Q: The target is a response regulatory domain-containing protein.

Target sequence: MSMRCLLVDDSIRFLEAARSLLERDGIPVVGVALSGTEALAQAAELTPDIVLVDLELDGESGFDVAVELTRSVSCVIILISTHALDDVQELVAGSPARGFLPKSALSARAIRELLGGDGEGPPA

Starting minibinder: HHRSEEDEELLRLIIEITVEFLERVRREGGPDEYRRVVRLFRRPIRGYAGGRFSVEELADKTNLIIAITADEMARRRRRLARLRARRQ

This is the structural model for those sequences.
């Protein structure tokens, strides 16, 4: 089962680095979005399995984007940030997200652990 | 297993980019920020040196650290600029 990923972050440099890292380890990045508006449009178009959403989007709250995404499409949300979990714990706990990753800990393994698996496919 | 000539060229580029970035961190962020950011590169470098990562994986990990650090530095500058503007 492929985990088609959409990345949402206002940093092009981060998006390029994250895409390369995730795709090397078997998570296809089917799209990237620089804003909440773009994220909603792309999620509807691409129907990704997972969406990584930066909490700090320029001029927007990643929490609000995550809420709107779960209303619009069937996807799993993972929140990401340069902040440690302790700094954003209440916001993350109140969100529809499956989990949270510091950007410095981003990896395919970390994503798979949040989703509760080692990459094993579903039963037939 | 063994480094090819292409791998050695990529490694030199990674080192050059990383050193240039660290010099920028020292200049713009000062010695404490420099030391903090240097520590972020230790794990990827050790993993590569120990044979756990390919040179392409090292490039991915170092590019990620650079992207995150550059964004943090830019945000810190904007916050400081806004605070200074309010005190005037």
């Amino acid at each position: 089962m492929s985990m088609r990923c959409l990345l949402v972050d206002d940093s092009i440099r981060f998006l390029e680095a994250a895409r390369s890292l995730l795709e090397r380890d078997g998570i296809p990045v089917v799209g990237v979005a620089l804003s909440g508006t773009e994220a909603l449009a792309q999620a509807a178009e691409l129907t990704p399995d997972i969406v990584l959403v930066d909490l700090e989007l320029d001029g927007e709250s990643g929490f609000d984007v995550a809420v709107e995404l779960t209303r619009s499409v069937s996807c799993v949300i993972i929140l990401i940030s340069t902040h440690a979990l302790d700094d954003v714990q209440e916001l993350v706990a109140g969100s529809p997200a499956r989990g949270f990753l510091p950007k410095s800990a981003l990896s395919a393994r970390a994503i798979r652990e949040l989703l509760g698996g080692d990459g094993e496919g579903p039963p037939a | 297993h063994h480094r090819s000539e292409e791998d050695e060229e990529l490694l030199r580029l990674i080192i050059e980019i990383t050193v240039e970035f660290l010099e920028r961190v020292r200049r713009e962020g000062g010695p404490d920020e420099y030391r903090r950011v240097v520590r972020l590169f230790r794990r990827p470098i050790r993993g590569y040196a120990g044979g756990r990562f390919s040179v392409e994986e090292l490039a991915d990990k170092t590019n990620l650290i650079i992207a995150i650090t550059a964004d943090e530095m830019a945000r810190r500058r904007r916050r400081l600029a806004r605070l200074r503007a309010r005190r005037q």

A: Every structure and outcome here is a computational prediction, not an assay result.

Q: Does the binder gain or lose affinity with L64K and A67I?

A: It loses a great deal of predicted affinity. On binder helix 3, L64 packs against target F14, A17 and A18, and A67 against target R13 and F14. The variant has no reliable pose. Charge on a hydrophobic patch or crowding at 67 could be responsible, but the two aren't separated.

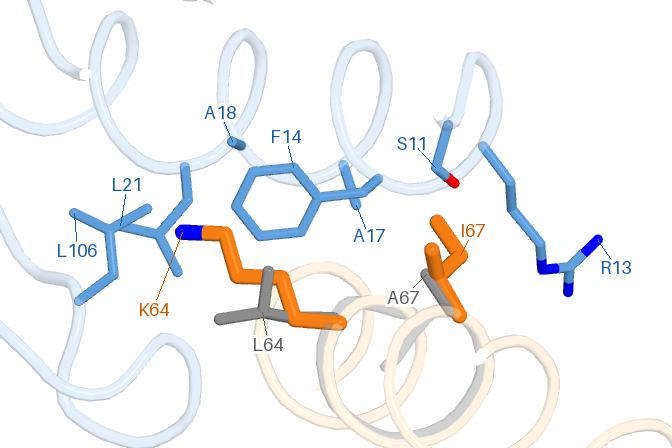
L64K and A67I, overlaid on the earlier pose near target R13, F14 and A17, with old side chains gray, new ones orange and target residues blue. The close-ups each come from a single predicted structure, whose polar contacts are dashed; the text goes by what most predictions agree on, which may be fewer bonds.

Q: Is binding impaired by A67E?

A: Yes, predicted binding is impaired, and the pose becomes uncertain. Glutamate might seem a good partner for target R13, but the spot beside target F14 probably suits a small, nonpolar side chain.

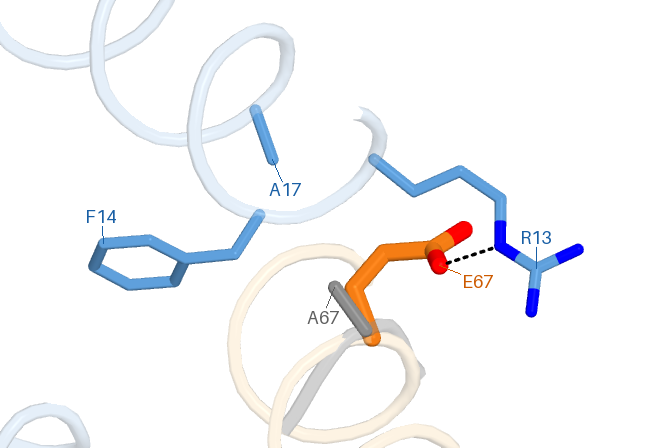
A67E with target R13, F14 and A17.

Q: Rank E56S with E57L against the working design.

A: They look equivalent in predicted binding. Serine only grazes target R24, where binder E56 rested. L57 now lies against R24 and removes a negative charge near target D25. These shifts may offset each other, and neither mutation is kept.

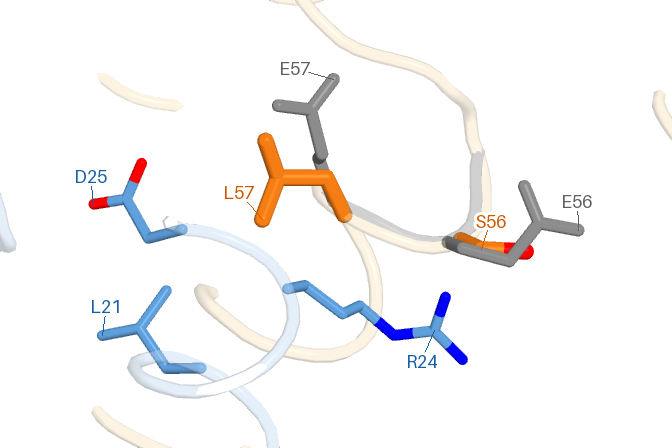
E56S and E57L with target L21, R24 and D25.

Q: True or false: R75I changes binding very little.

A: False; predicted binding deteriorates. Binder R75 forms a salt bridge with the target's E56, which isoleucine cannot do. That loss plausibly matters, though the variant's placement is uncertain.

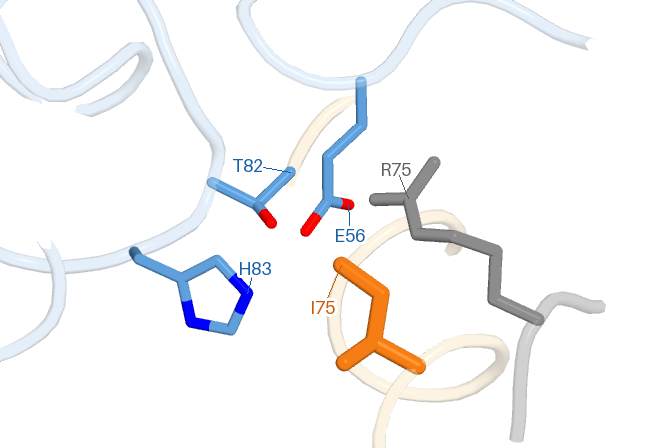
R75I with target E56, T82 and H83.

Q: D60E: keep or toss?

A: Toss; modelled binding worsens. Binder D60 hydrogen-bonds to target S20, touches L21 and forms a salt bridge with R24. Glutamate keeps the charge but gives no dependable pose, suggesting that side-chain length matters.

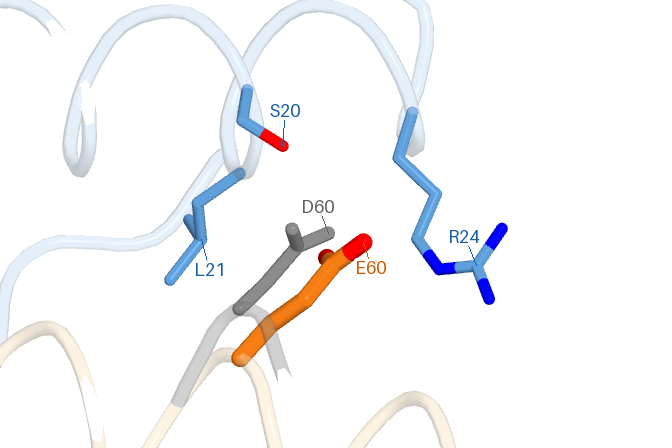
D60E with target S20, L21 and R24.

Q: What verdict would you give E56D with D60E?

A: Unfavourable; predicted binding goes down, again without a trustworthy pose. Both original binder residues touch target R24. D60E is harmful alone, and shortening its neighbour at 56 doesn't rescue it.

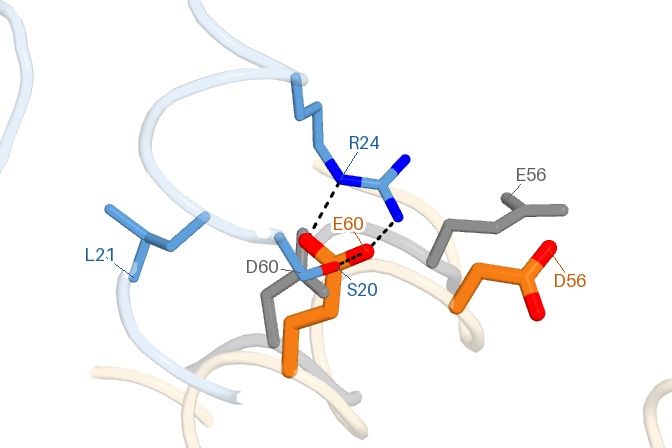
E56D and D60E with target S20, L21 and R24.

Q: Does S4T gain or lose affinity?

A: Neither; predicted affinity is conserved. Neither side chain at this binder loop position has a lasting target contact. Binder I68 slips off target S104 at no apparent cost. S4 stays.

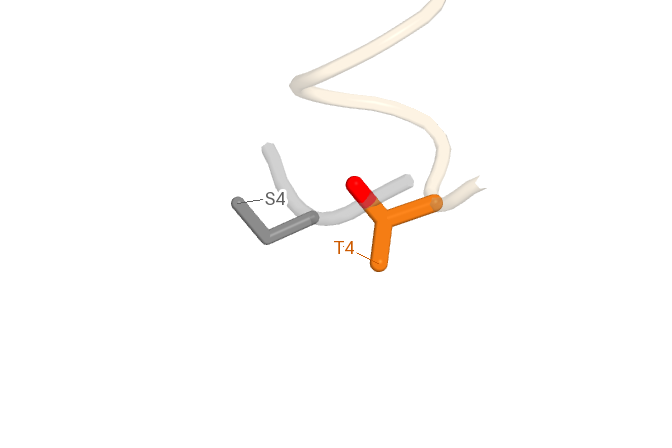
S4T, with no target residue close enough to draw.

Q: Is binding impaired by D60V?

A: Yes, in the prediction. Valine still touches target S20 and L21 but loses the hydrogen bond and salt bridge. Binder S54 and E57 pick up contacts with target R24, apparently without compensating. Taken with D60E, this suggests the site needs both aspartate's charge and its short reach.

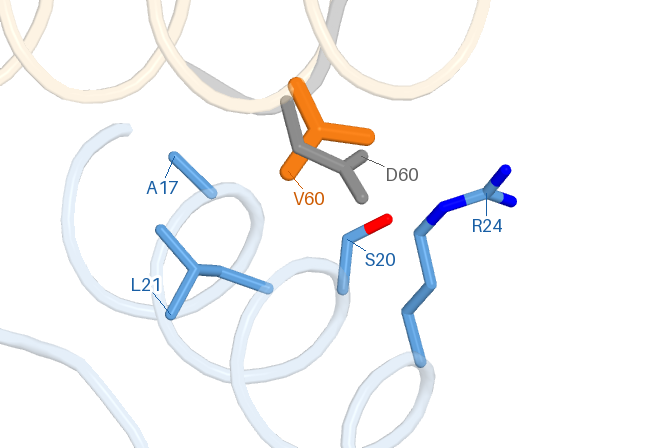
D60V with target A17, S20, L21 and R24.

Q: Which binds more strongly, L64E with A67P or the working design?

A: The working design is predicted to, and the variant finds no convincing pose. Glutamate brings charge to the patch around target F14, while proline may distort binder helix 3. Either could explain the loss.

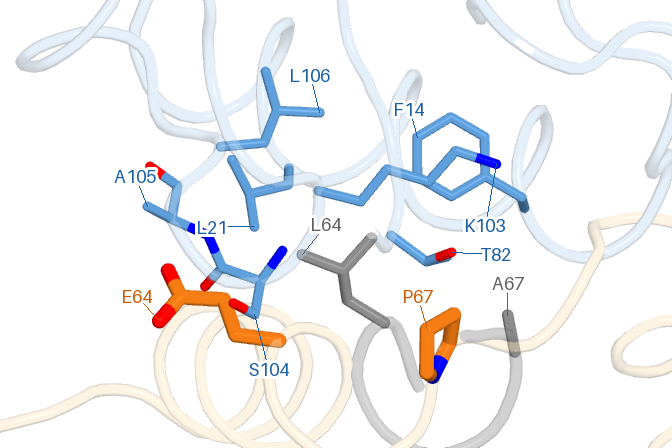
L64E and A67P, overlaid on the earlier pose near target F14, L21 and K103.

Q: True or false: E56D with L64I changes binding very little.

A: True, as modelled. Binder D56 only brushes target R24, while I64 keeps target F14 and A17 and trades A18 for L21. A similar hydrophobic side chain seems tolerated there. The starting sequence remains the working design.

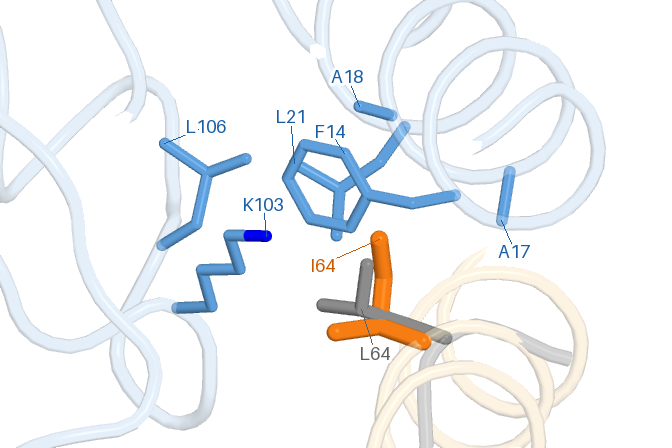
L64I with target F14, A17, A18 and L21.

Q: K61R with A74E: keep or toss?

A: Keep; predicted binding improves, and both join the working design. Neither original residue, on binder helix 3, holds a steady target contact. R61 just reaches target L21 and S107, and E74 has no stable partner. These contacts don't explain the gain, and neither mutation can be credited alone.

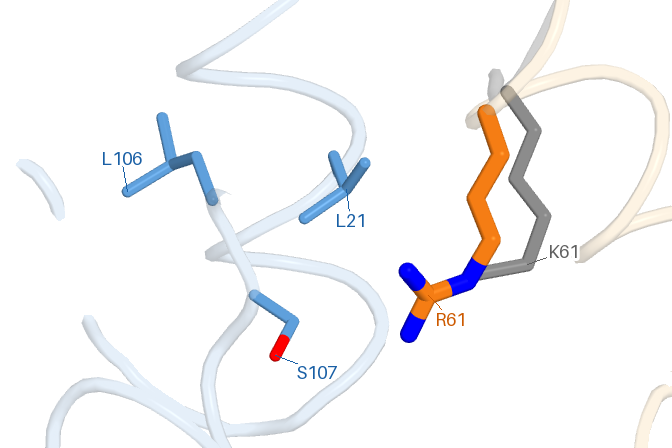
K61R with target L21, L106 and S107.

Q: Your verdict on R52A with R82Q?

A: Neutral; computed binding is flat. Binder position 52 is in a loop and 82 is far along helix 3, and neither engages the target consistently before or after. Both arginines stay.

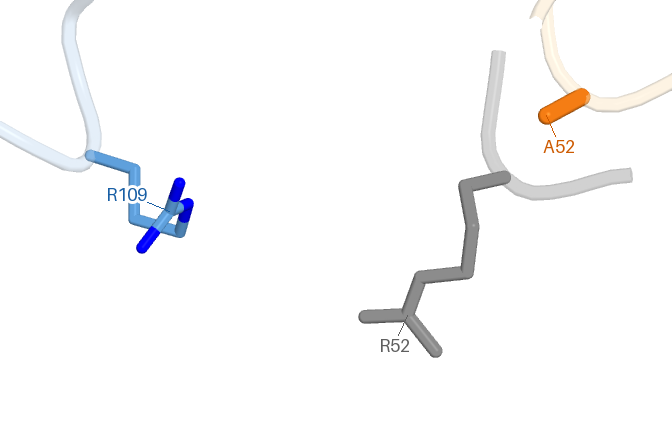
R52A with target R109.

Q: Does A70T gain or lose affinity?

A: It gains predicted affinity and is carried forward. Alanine only skims target R13, whereas threonine packs against it, and binder E74 now forms a salt bridge with the same arginine. The extra bulk may hold R13 where the glutamate can reach it.

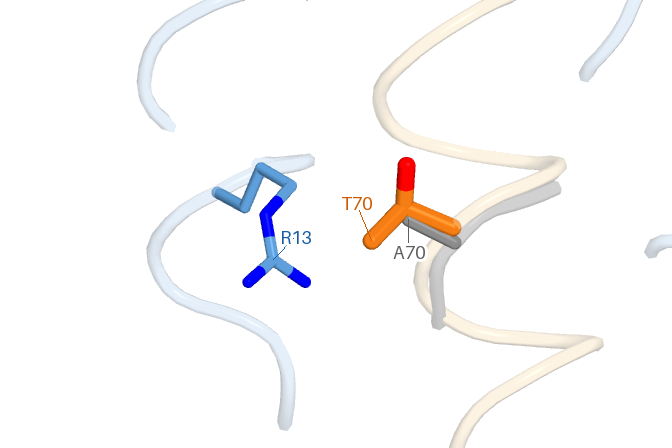
A70T with target R13.

Q: Is binding impaired by L64Y?

A: Not at all; it is predicted to be enhanced, so Y64 enters the working design. Leucine by now touches target F14, A17, A18 and L21. Tyrosine keeps these, extends to target K103 and L106, and hydrogen-bonds to the K103 backbone. Binder I68 also settles against target S104, while binder D60 leaves L21. The ring probably covers the hydrophobic patch more fully, with its hydroxyl anchoring the edge.

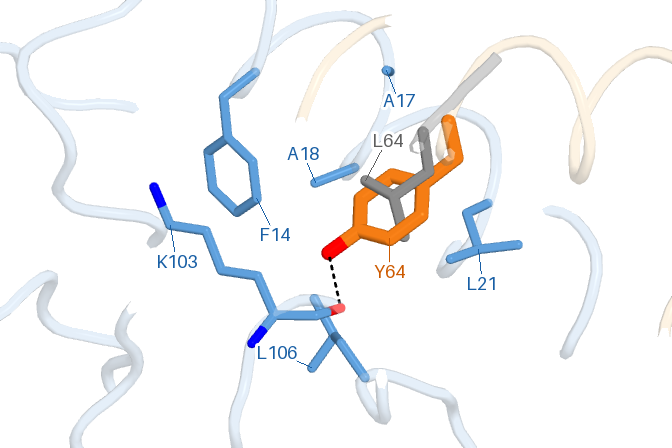
L64Y with target F14, A17, A18, L21, K103 and L106.

Q: Rank T62V with I68V against the working design.

A: The working design is predicted to bind more strongly. Binder position 62 has no persistent target contact either way. The shorter V68 keeps target F14 and K103 but loses S104. Binder Y64 stops packing on target K103, T70 leaves target R13, and D71 loses its hydrogen bond to target S11. New salt bridges, from binder D71 to target K103 and binder R75 to target D9, apparently don't compensate. Looser packing at 68 is the likelier cause, but it isn't isolated.

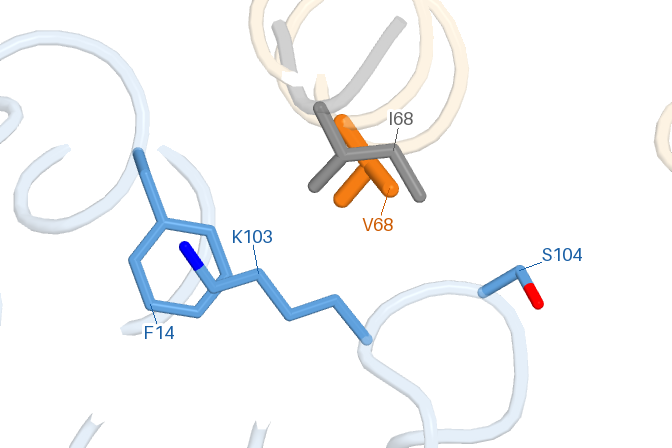
I68V with target F14, K103 and S104.

Q: True or false: R61H with E72D changes binding very little.

A: True in the prediction, so neither is adopted. Binder R61 at this stage forms a salt bridge with target D25, which histidine exchanges for packing on L21. Binder D72 keeps the contact with target T82 and adds a hydrogen bond. Binder R75 and R79 gain salt bridges to target D9 and E56, respectively. Gains and losses may cancel.

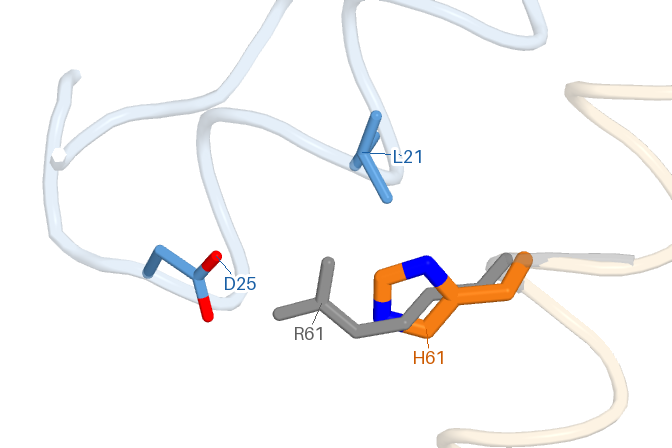
R61H with target L21 and D25.

Q: Which design is best overall?

A: The one carrying K61R, L64Y, A70T and A74E. It is predicted to bind far better than the start, with a confidently modelled interface.

Final sequence: HHRSEEDEELLRLIIEITVEFLERVRREGGPDEYRRVVRLFRRPIRGYAGGRFSVEELADRTNYIIAITTDEMERRRRRLARLRARRQ

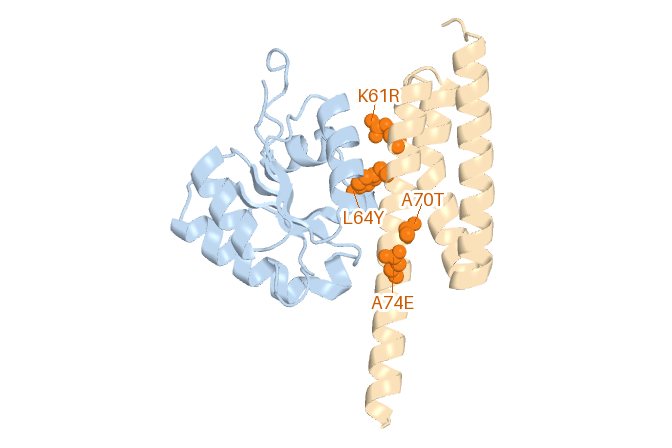
The final complex, with the target pale blue, the binder pale orange and side chains that differ from the start as orange spheres.

Q: What does this target want from a binder?

A: The predictions favor one helix with a hydrophobic centre and charged flanks. At binder position 64, tyrosine does best among the residues tried, covering the patch around target F14 and reaching the K103 backbone. Beside it, the favored residues are a small alanine at 67 and probably the full bulk of isoleucine at 68.

On one flank, they favor aspartate at binder position 60 for target R24. Binder R61 pairs with target D25, though it seems replaceable. On the other, binder T70, D71 and E74 gather around target R13, and binder R75 meets the acidic target residues D10, D54 and E56.

The predictions disfavor lengthening D60, replacing D60 or R75 with a hydrophobic residue, and putting glutamate at 67. Charge at 64, bulk or proline at 67, and trimming I68 also look risky, though each appears only in a paired mutation. Binder positions 4, 52, 56, 57, 72 and 82 seem tolerant of the mutations tried.